The target is a bacterial four helix bundle protein.

Target sequence: MQNHNLKFKSDLKERCFHFSLNIIALEDILPQKRSTRIIMDQLIRSATSIGANLVEARASSSRREFKKFYEISLKSANETIYWLQLLQETKLTDGNLTISLLKEVQEIANMFGAGVIRLKSRN

Starting minibinder sequence: SEDEFFYRLFQAYYQLLVKIIKYGMPEKDIKKFYKRVSKKFKKRYPKVTDPKIKKEAKKVFKKIKKAFKDFLN

Backbone model:
């Protein structure tokens, strides 16, 4: 938690929440097939978990606990990338749309990854 | 809050509608998406209690309707 800029923390929480809303909204574009539903159920769960674990990290009482939740958010972001790539392969939605979402979640993952690296180092 | 979630969700619906029109998705799919979004708005909007959010949500839905109308010609 070395970024003293409240704007950066606000940006990460906001980006996670906004991304989650975009994933939830995406479901309403897709046809109501079983495979699509299965993929979207996983995608929504993993996408919303990114922000949920950030909230848990901010409520933590120790650096170790904070790092633990950051790692879970990072893991959830990487899982979300997998589900988006799988959805892209179904060809049930426009590739440009999934590319845009993949770019955003990769940036979110990078922010959590940088945080995990920083939390490993002895201060 | 539930009212803020409703408002921001419909902003996301608007942005998504604009994108799928721009990307040239089949008209059938765009119509289906619009119908789903419109139905959800009609059901949820009367339940919004914050007058500022209610006003802003109405504006967002007007944008959604306009974007769809323009798409149809």

All structures here are computer models, and the changes in binding estimated from them have not been tested in the lab.

## Variant 1: Lys19 to Ser

Changing Lys19 to Ser in the binder's first helix reduced predicted binding. The lysine had only grazed target Leu97 and Ser100, and the variant could not be placed reliably, so the contacts offered little explanation. Lys19 stayed.

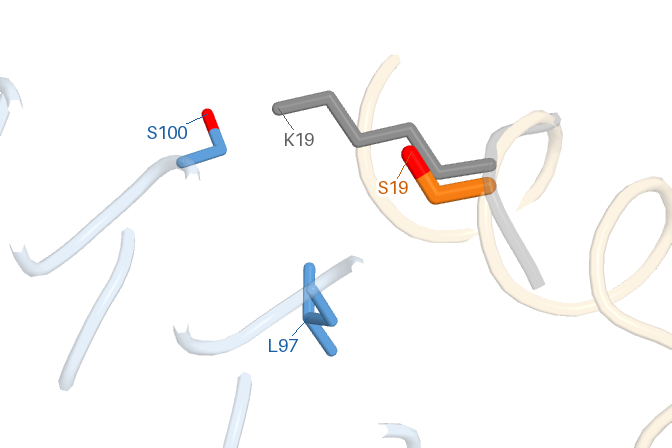
Lys19 to Ser, with the old side chain in gray, the new one in orange, and target Leu97 and Ser100 in blue. Throughout, dashed lines are the polar contacts of just the one model drawn; the discussion ignores those that don't recur across predictions.

## Variant 2: Phe33 to Arg

In the binder's second helix, Phe33 to Arg lowered predicted affinity and was dropped. The ring had rested against target Asp28 and Ile29. A charged group may be a poor replacement beside the nonpolar isoleucine, though the variant's model was too uncertain to show this.

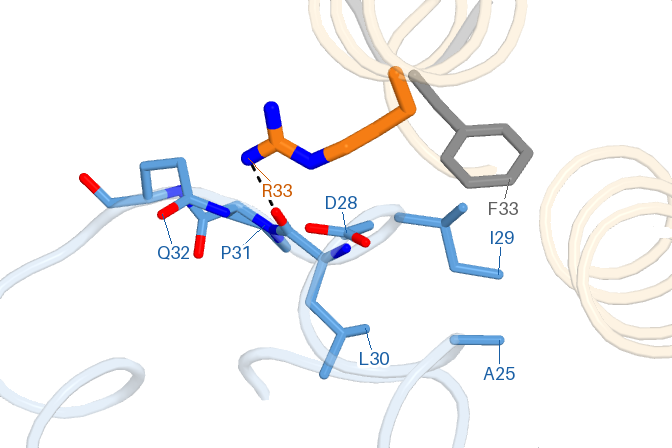
Phe33 to Arg near target Ala25 and the stretch from Asp28 to Gln32.

## Variant 3: Lys32 to Arg

Next door, Lys32 to Arg improved predicted binding. The lysine had made no lasting contact, whereas arginine formed a hydrogen bond to the backbone of target Ile29. Its longer reach and broad, hydrogen-donating tip probably made that possible. This variant became the parent sequence, the basis for subsequent mutations and comparisons.

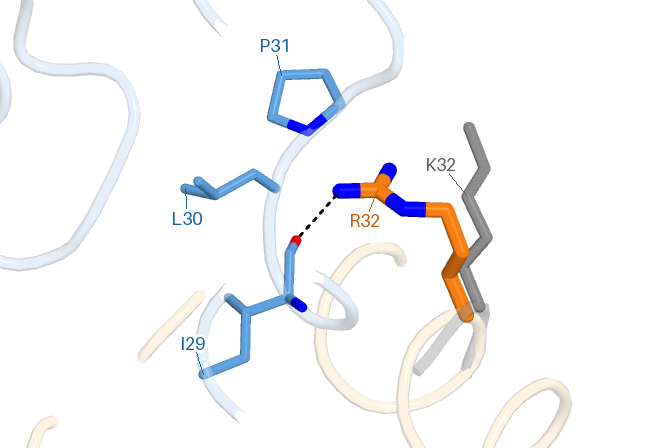
Lys32 to Arg beside target Ile29, Leu30 and Pro31.

## Variant 4: Ala12 to Val

Ala12 to Val, in the first helix, was predicted to boost binding. Alanine had touched only target Leu21, while valine reached Asn22 as well. Its two extra methyl groups likely filled spare room against the target helix. Val12 joined the parent sequence.

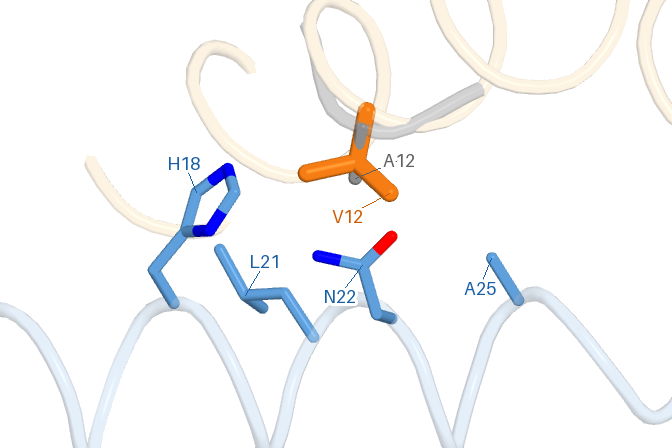
Ala12 to Val with target His18, Leu21, Asn22 and Ala25.

## Variant 5: Lys40 to Glu

Predicted affinity was much lower with Lys40 to Glu in the second helix. Lysine had formed a salt bridge with target Asp28, and glutamate found no steady partner. The mutation removed an attraction and may have added repulsion between two acids. Lys40 was retained.

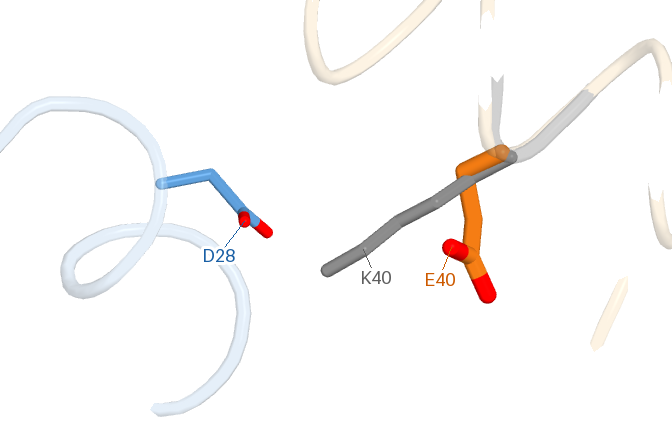
Lys40 to Glu beside target Asp28.

## Variant 6: Val12 to Leu

Val12 to Leu sharply reduced predicted binding and was discarded. Valine had nestled against target Leu21 and Asn22, but no dependable binding arrangement emerged with leucine. The space there may be too shallow for a longer side chain.

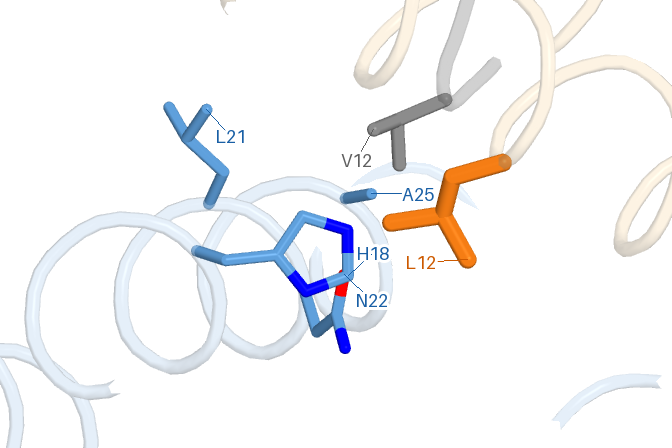
Val12 to Leu with target His18, Leu21, Asn22 and Ala25.

## Variant 7: Arg32 to Lys

Returning Arg32 to Lys was predicted to diminish binding. In the current parent sequence, arginine both hydrogen-bonded to the backbone of target Ile29 and leaned against Pro31. Lysine held neither contact, suggesting that positive charge alone was not enough. Arg32 stayed.

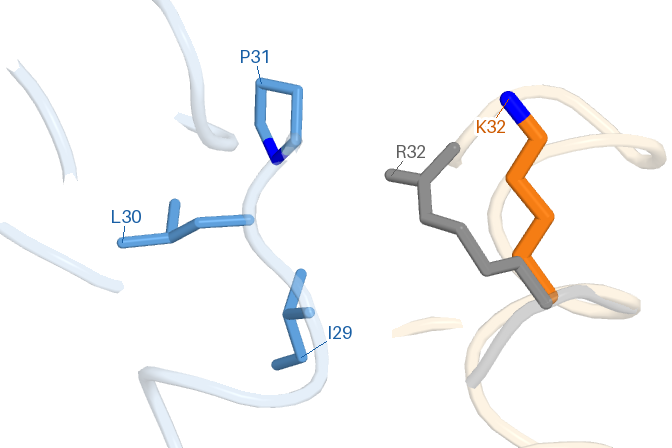
Arg32 to Lys beside target Ile29, Leu30 and Pro31.

## Variant 8: Arg36 to Leu

With Arg36 to Leu in the second helix, predicted affinity was far lower, so arginine was kept. Both side chains lay against target Asp28, but only arginine hydrogen-bonded to the backbone of Asp28 and Leu30. Leucine's hydrocarbon side chain cannot make such bonds, which probably accounted for the loss.

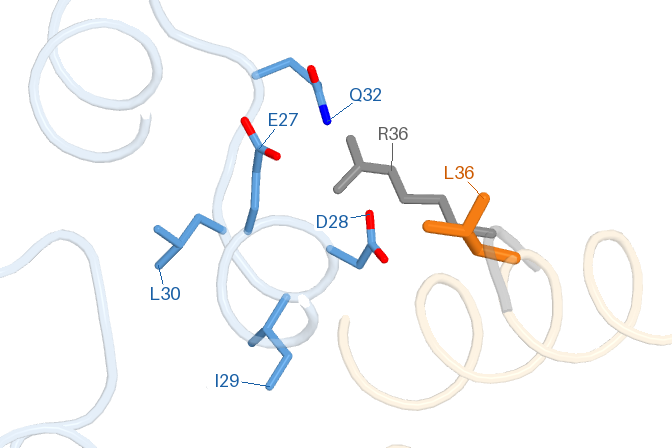
Arg36 to Leu near target Asp28, Leu30 and Gln32.

## Variant 9: Gln15 to Glu

Gln15 to Glu, in the first helix, gave higher predicted affinity. Glutamine had no consistent partner, while glutamate hydrogen-bonded to target His18. The two are nearly the same size, so the carboxylate's strength as an acceptor may have made the difference. Binder Arg36 also gained contact with target Gln32. Glu15 entered the parent sequence.

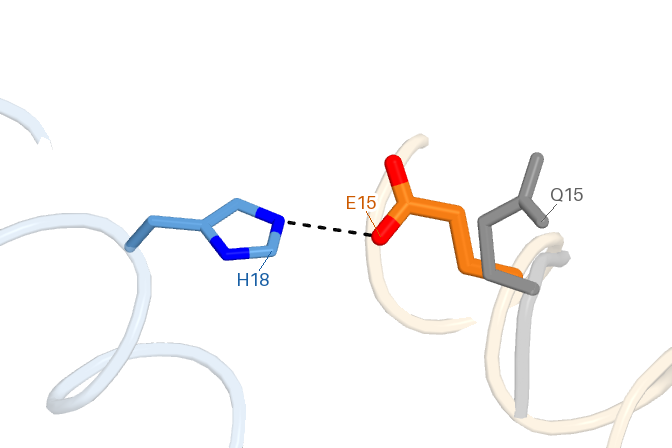
Gln15 to Glu beside target His18.

## Variant 10: Glu15 to His

Predicted binding was reduced by Glu15 to His, which was not kept. The hydrogen bond to target His18 vanished, as did the contact between binder Arg36 and target Gln32. A mostly neutral ring seemed a poorer partner for the target histidine than a flexible acid.

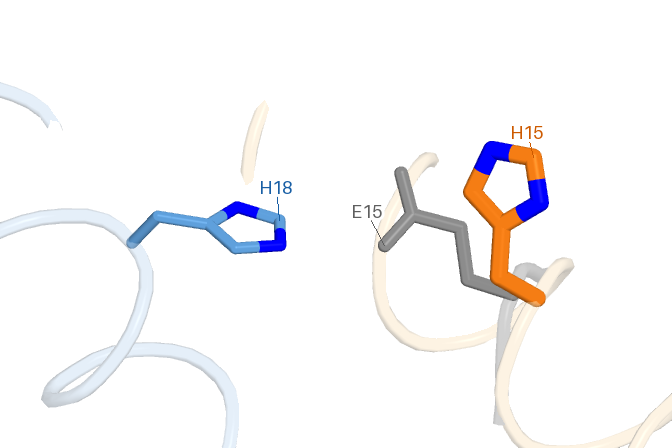
Glu15 to His beside target His18.

## Variant 11: Arg36 to Met

Arg36 to Met was predicted to diminish binding greatly. Arginine had touched target Asp28 and Gln32 and hydrogen-bonded to the backbone at Asp28 and Leu30. The variant's placement was uncertain, but methionine, like leucine, lacks side-chain hydrogen bond donors, a plausible shared cause. Arg36 remained.

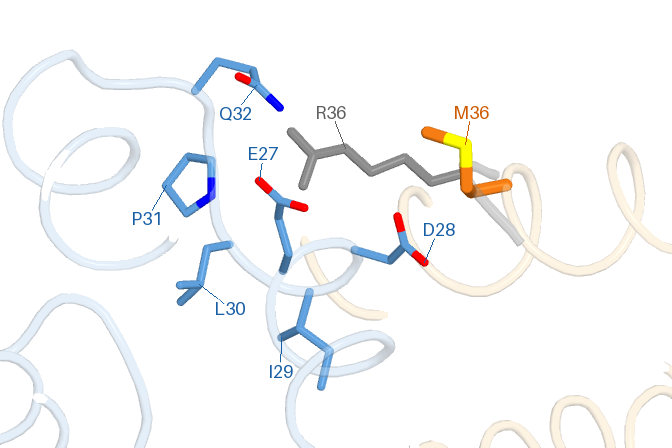
Arg36 to Met along the target stretch from Glu27 to Gln32.

## Variant 12: Lys40 to Thr

Mutating Lys40 to Thr lowered predicted affinity. The salt bridge to target Asp28 was lost with nothing in its place, presumably because threonine is short and uncharged. The parent sequence kept its lysine.

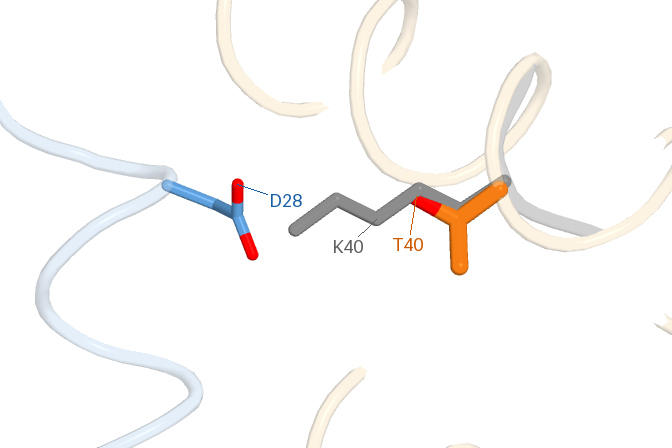
Lys40 to Thr beside target Asp28.

## Variant 13: Leu9 to Val

In the first helix, Leu9 to Val strongly reduced predicted binding and was set aside. Leucine had brushed target Leu21, Ile24 and Ala25, while the shorter valine brushed only Leu21. Binder Arg36 also lost touch with target Gln32. Such light contacts did not fully explain so large an effect, and valine's weaker preference for helices may have contributed.

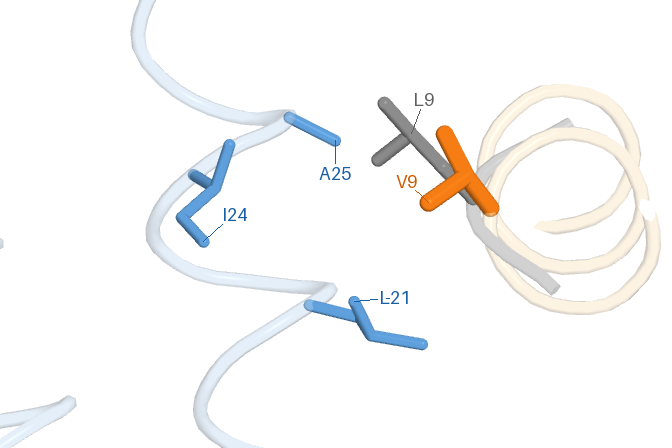
Leu9 to Val with target Leu21, Ile24 and Ala25.

## Variant 14: Lys40 to Phe

Lys40 to Phe left predicted affinity much lower and was rejected. The ring made no stable contact to replace the salt bridge with target Asp28. Binder Arg36, one turn away, also lost its backbone hydrogen bond to target Leu30 and its contact with Gln32. That wider disturbance might explain why phenylalanine cost more than threonine.

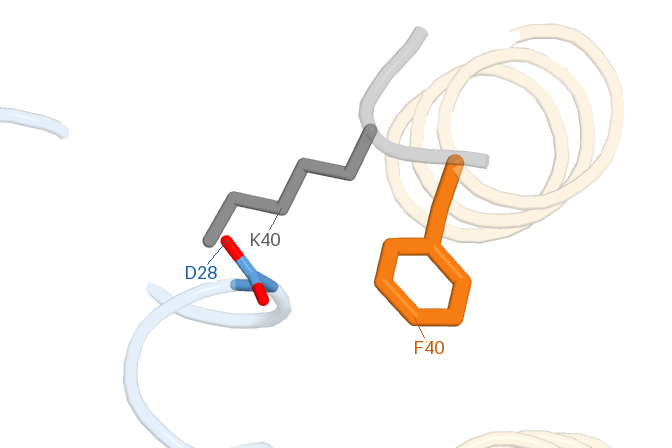
Lys40 to Phe beside target Asp28.

## Variant 15: Val12 to Met

Predicted binding fell steeply with Val12 to Met, so valine stayed. No trustworthy model of the complex emerged. As with leucine, the longer side chain may have overfilled the spot that valine occupied against target Leu21 and Asn22.

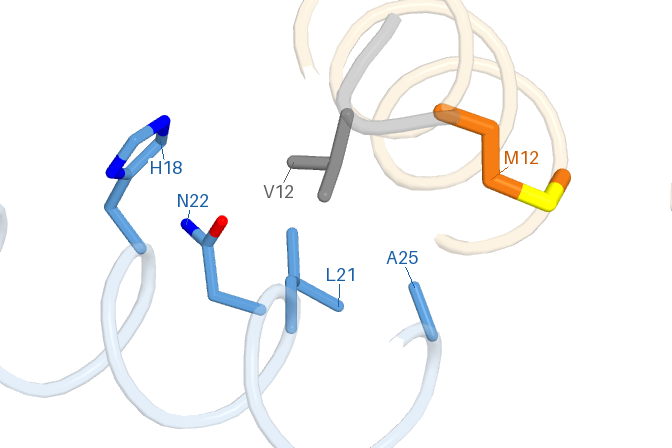
Val12 to Met, overlaid on the parent's bound position, with target His18, Leu21, Asn22 and Ala25.

## Variant 16: Arg32 to Gln

Changing binder Arg32 to Gln reduced predicted binding. The backbone hydrogen bond to target Ile29 and the contact with Pro31 gave way to a faint touch on Leu30. Glutamine can donate hydrogen bonds but probably lacked the reach, and it was not adopted.

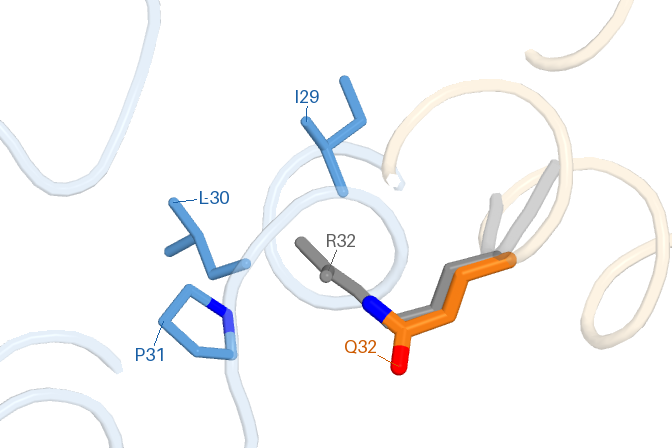
Arg32 to Gln beside target Ile29, Leu30 and Pro31.

## Variant 17: Arg32 to Tyr

Arg32 to Tyr gave lower predicted affinity and was dropped. In place of arginine's hold on target Ile29 and Pro31, tyrosine merely skimmed target Asp28, Ile29, Leu30 and Gln32. Binder Arg36 gained a salt bridge to target Asp28 but lost its backbone hydrogen bonds and its contact with target Gln32. The bulky ring may have unsettled its neighbor.

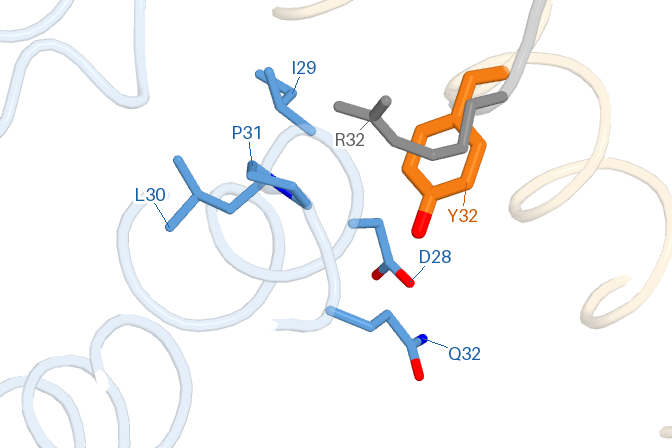
Arg32 to Tyr along the target stretch from Asp28 to Gln32.

## Variant 18: Val12 to Ile

Val12 to Ile was predicted to diminish binding, though less severely than leucine or methionine. Isoleucine kept the contacts with target Leu21 and Asn22 and added His18, so touching more of the target did not help. Its valine-like branching may have preserved the fit while its extra carbon crowded the site. Val12 remained.

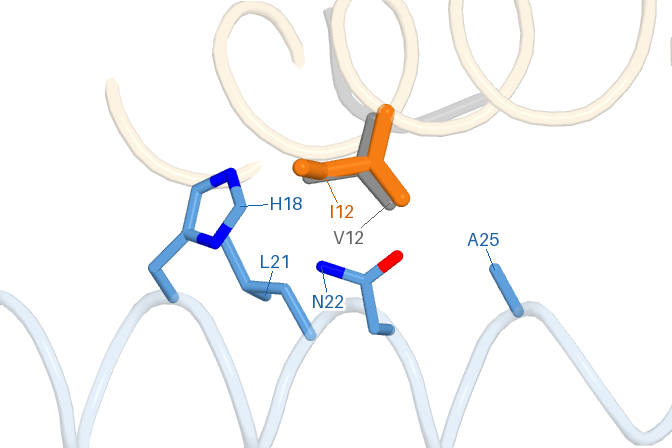
Val12 to Ile with target His18, Leu21, Asn22 and Ala25.

## Variant 19: Tyr23 to Met

Near the end of the first helix, Tyr23 to Met reduced predicted binding and was not carried forward. Both residues lay against target Asp94, Asn96 and Leu97. Binder Lys19 even gained contact with target Leu97 and a hydrogen bond to Ser100. The contacts did not explain the result, although a rigid ring may suit this patch better than a flexible chain.

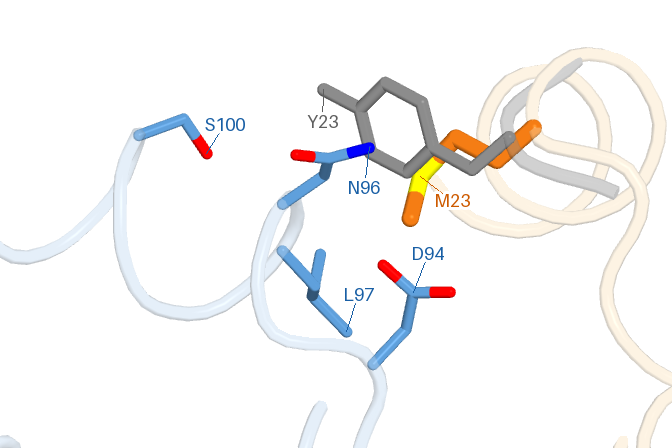
Tyr23 to Met with target Asp94, Asn96, Leu97 and Ser100.

## The best design

The best design combined Lys32 to Arg, Ala12 to Val and Gln15 to Glu. Its predicted binding was greatly improved over the start, and its interface was modeled with confidence.

Final sequence: SEDEFFYRLFQVYYELLVKIIKYGMPEKDIKRFYKRVSKKFKKRYPKVTDPKIKKEAKKVFKKIKKAFKDFLN

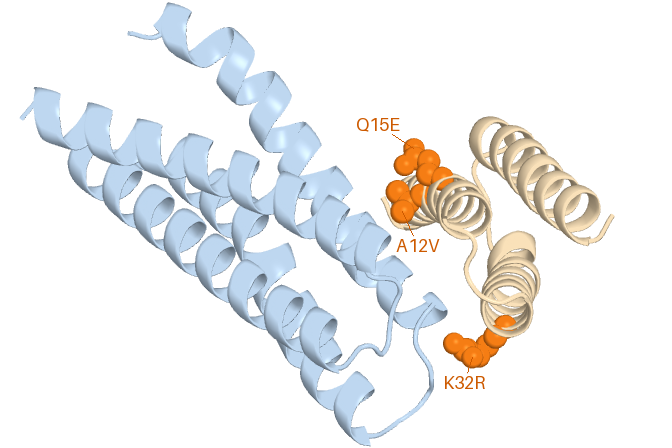
The final complex, with the target in pale blue, the binder in pale orange, and side chains that differ from the start as orange spheres.

## What this target wants from a binder

On the binder's first helix, the predictions favor closely sized nonpolar residues around target Leu21: leucine at position 9 and compact valine at 12. They also favor glutamate at 15 for target His18, and tyrosine at 23 for target Asp94, Asn96 and Leu97.

On the second helix, they favor arginines at 32 and 36 to hydrogen-bond with the target backbone from Asp28 to Leu30, where a helix gives way to a loop. Phenylalanine at 33 covers target Asp28 and Ile29, and lysine at 40 pairs with Asp28. Binder Phe5, Arg8, Tyr13, Leu16 and Met25 complete the modeled interface but were never varied.

The largest predicted penalties mark what to avoid: leucine or methionine at 12, valine at 9, a nonpolar residue at 36, and an acidic or aromatic one at 40.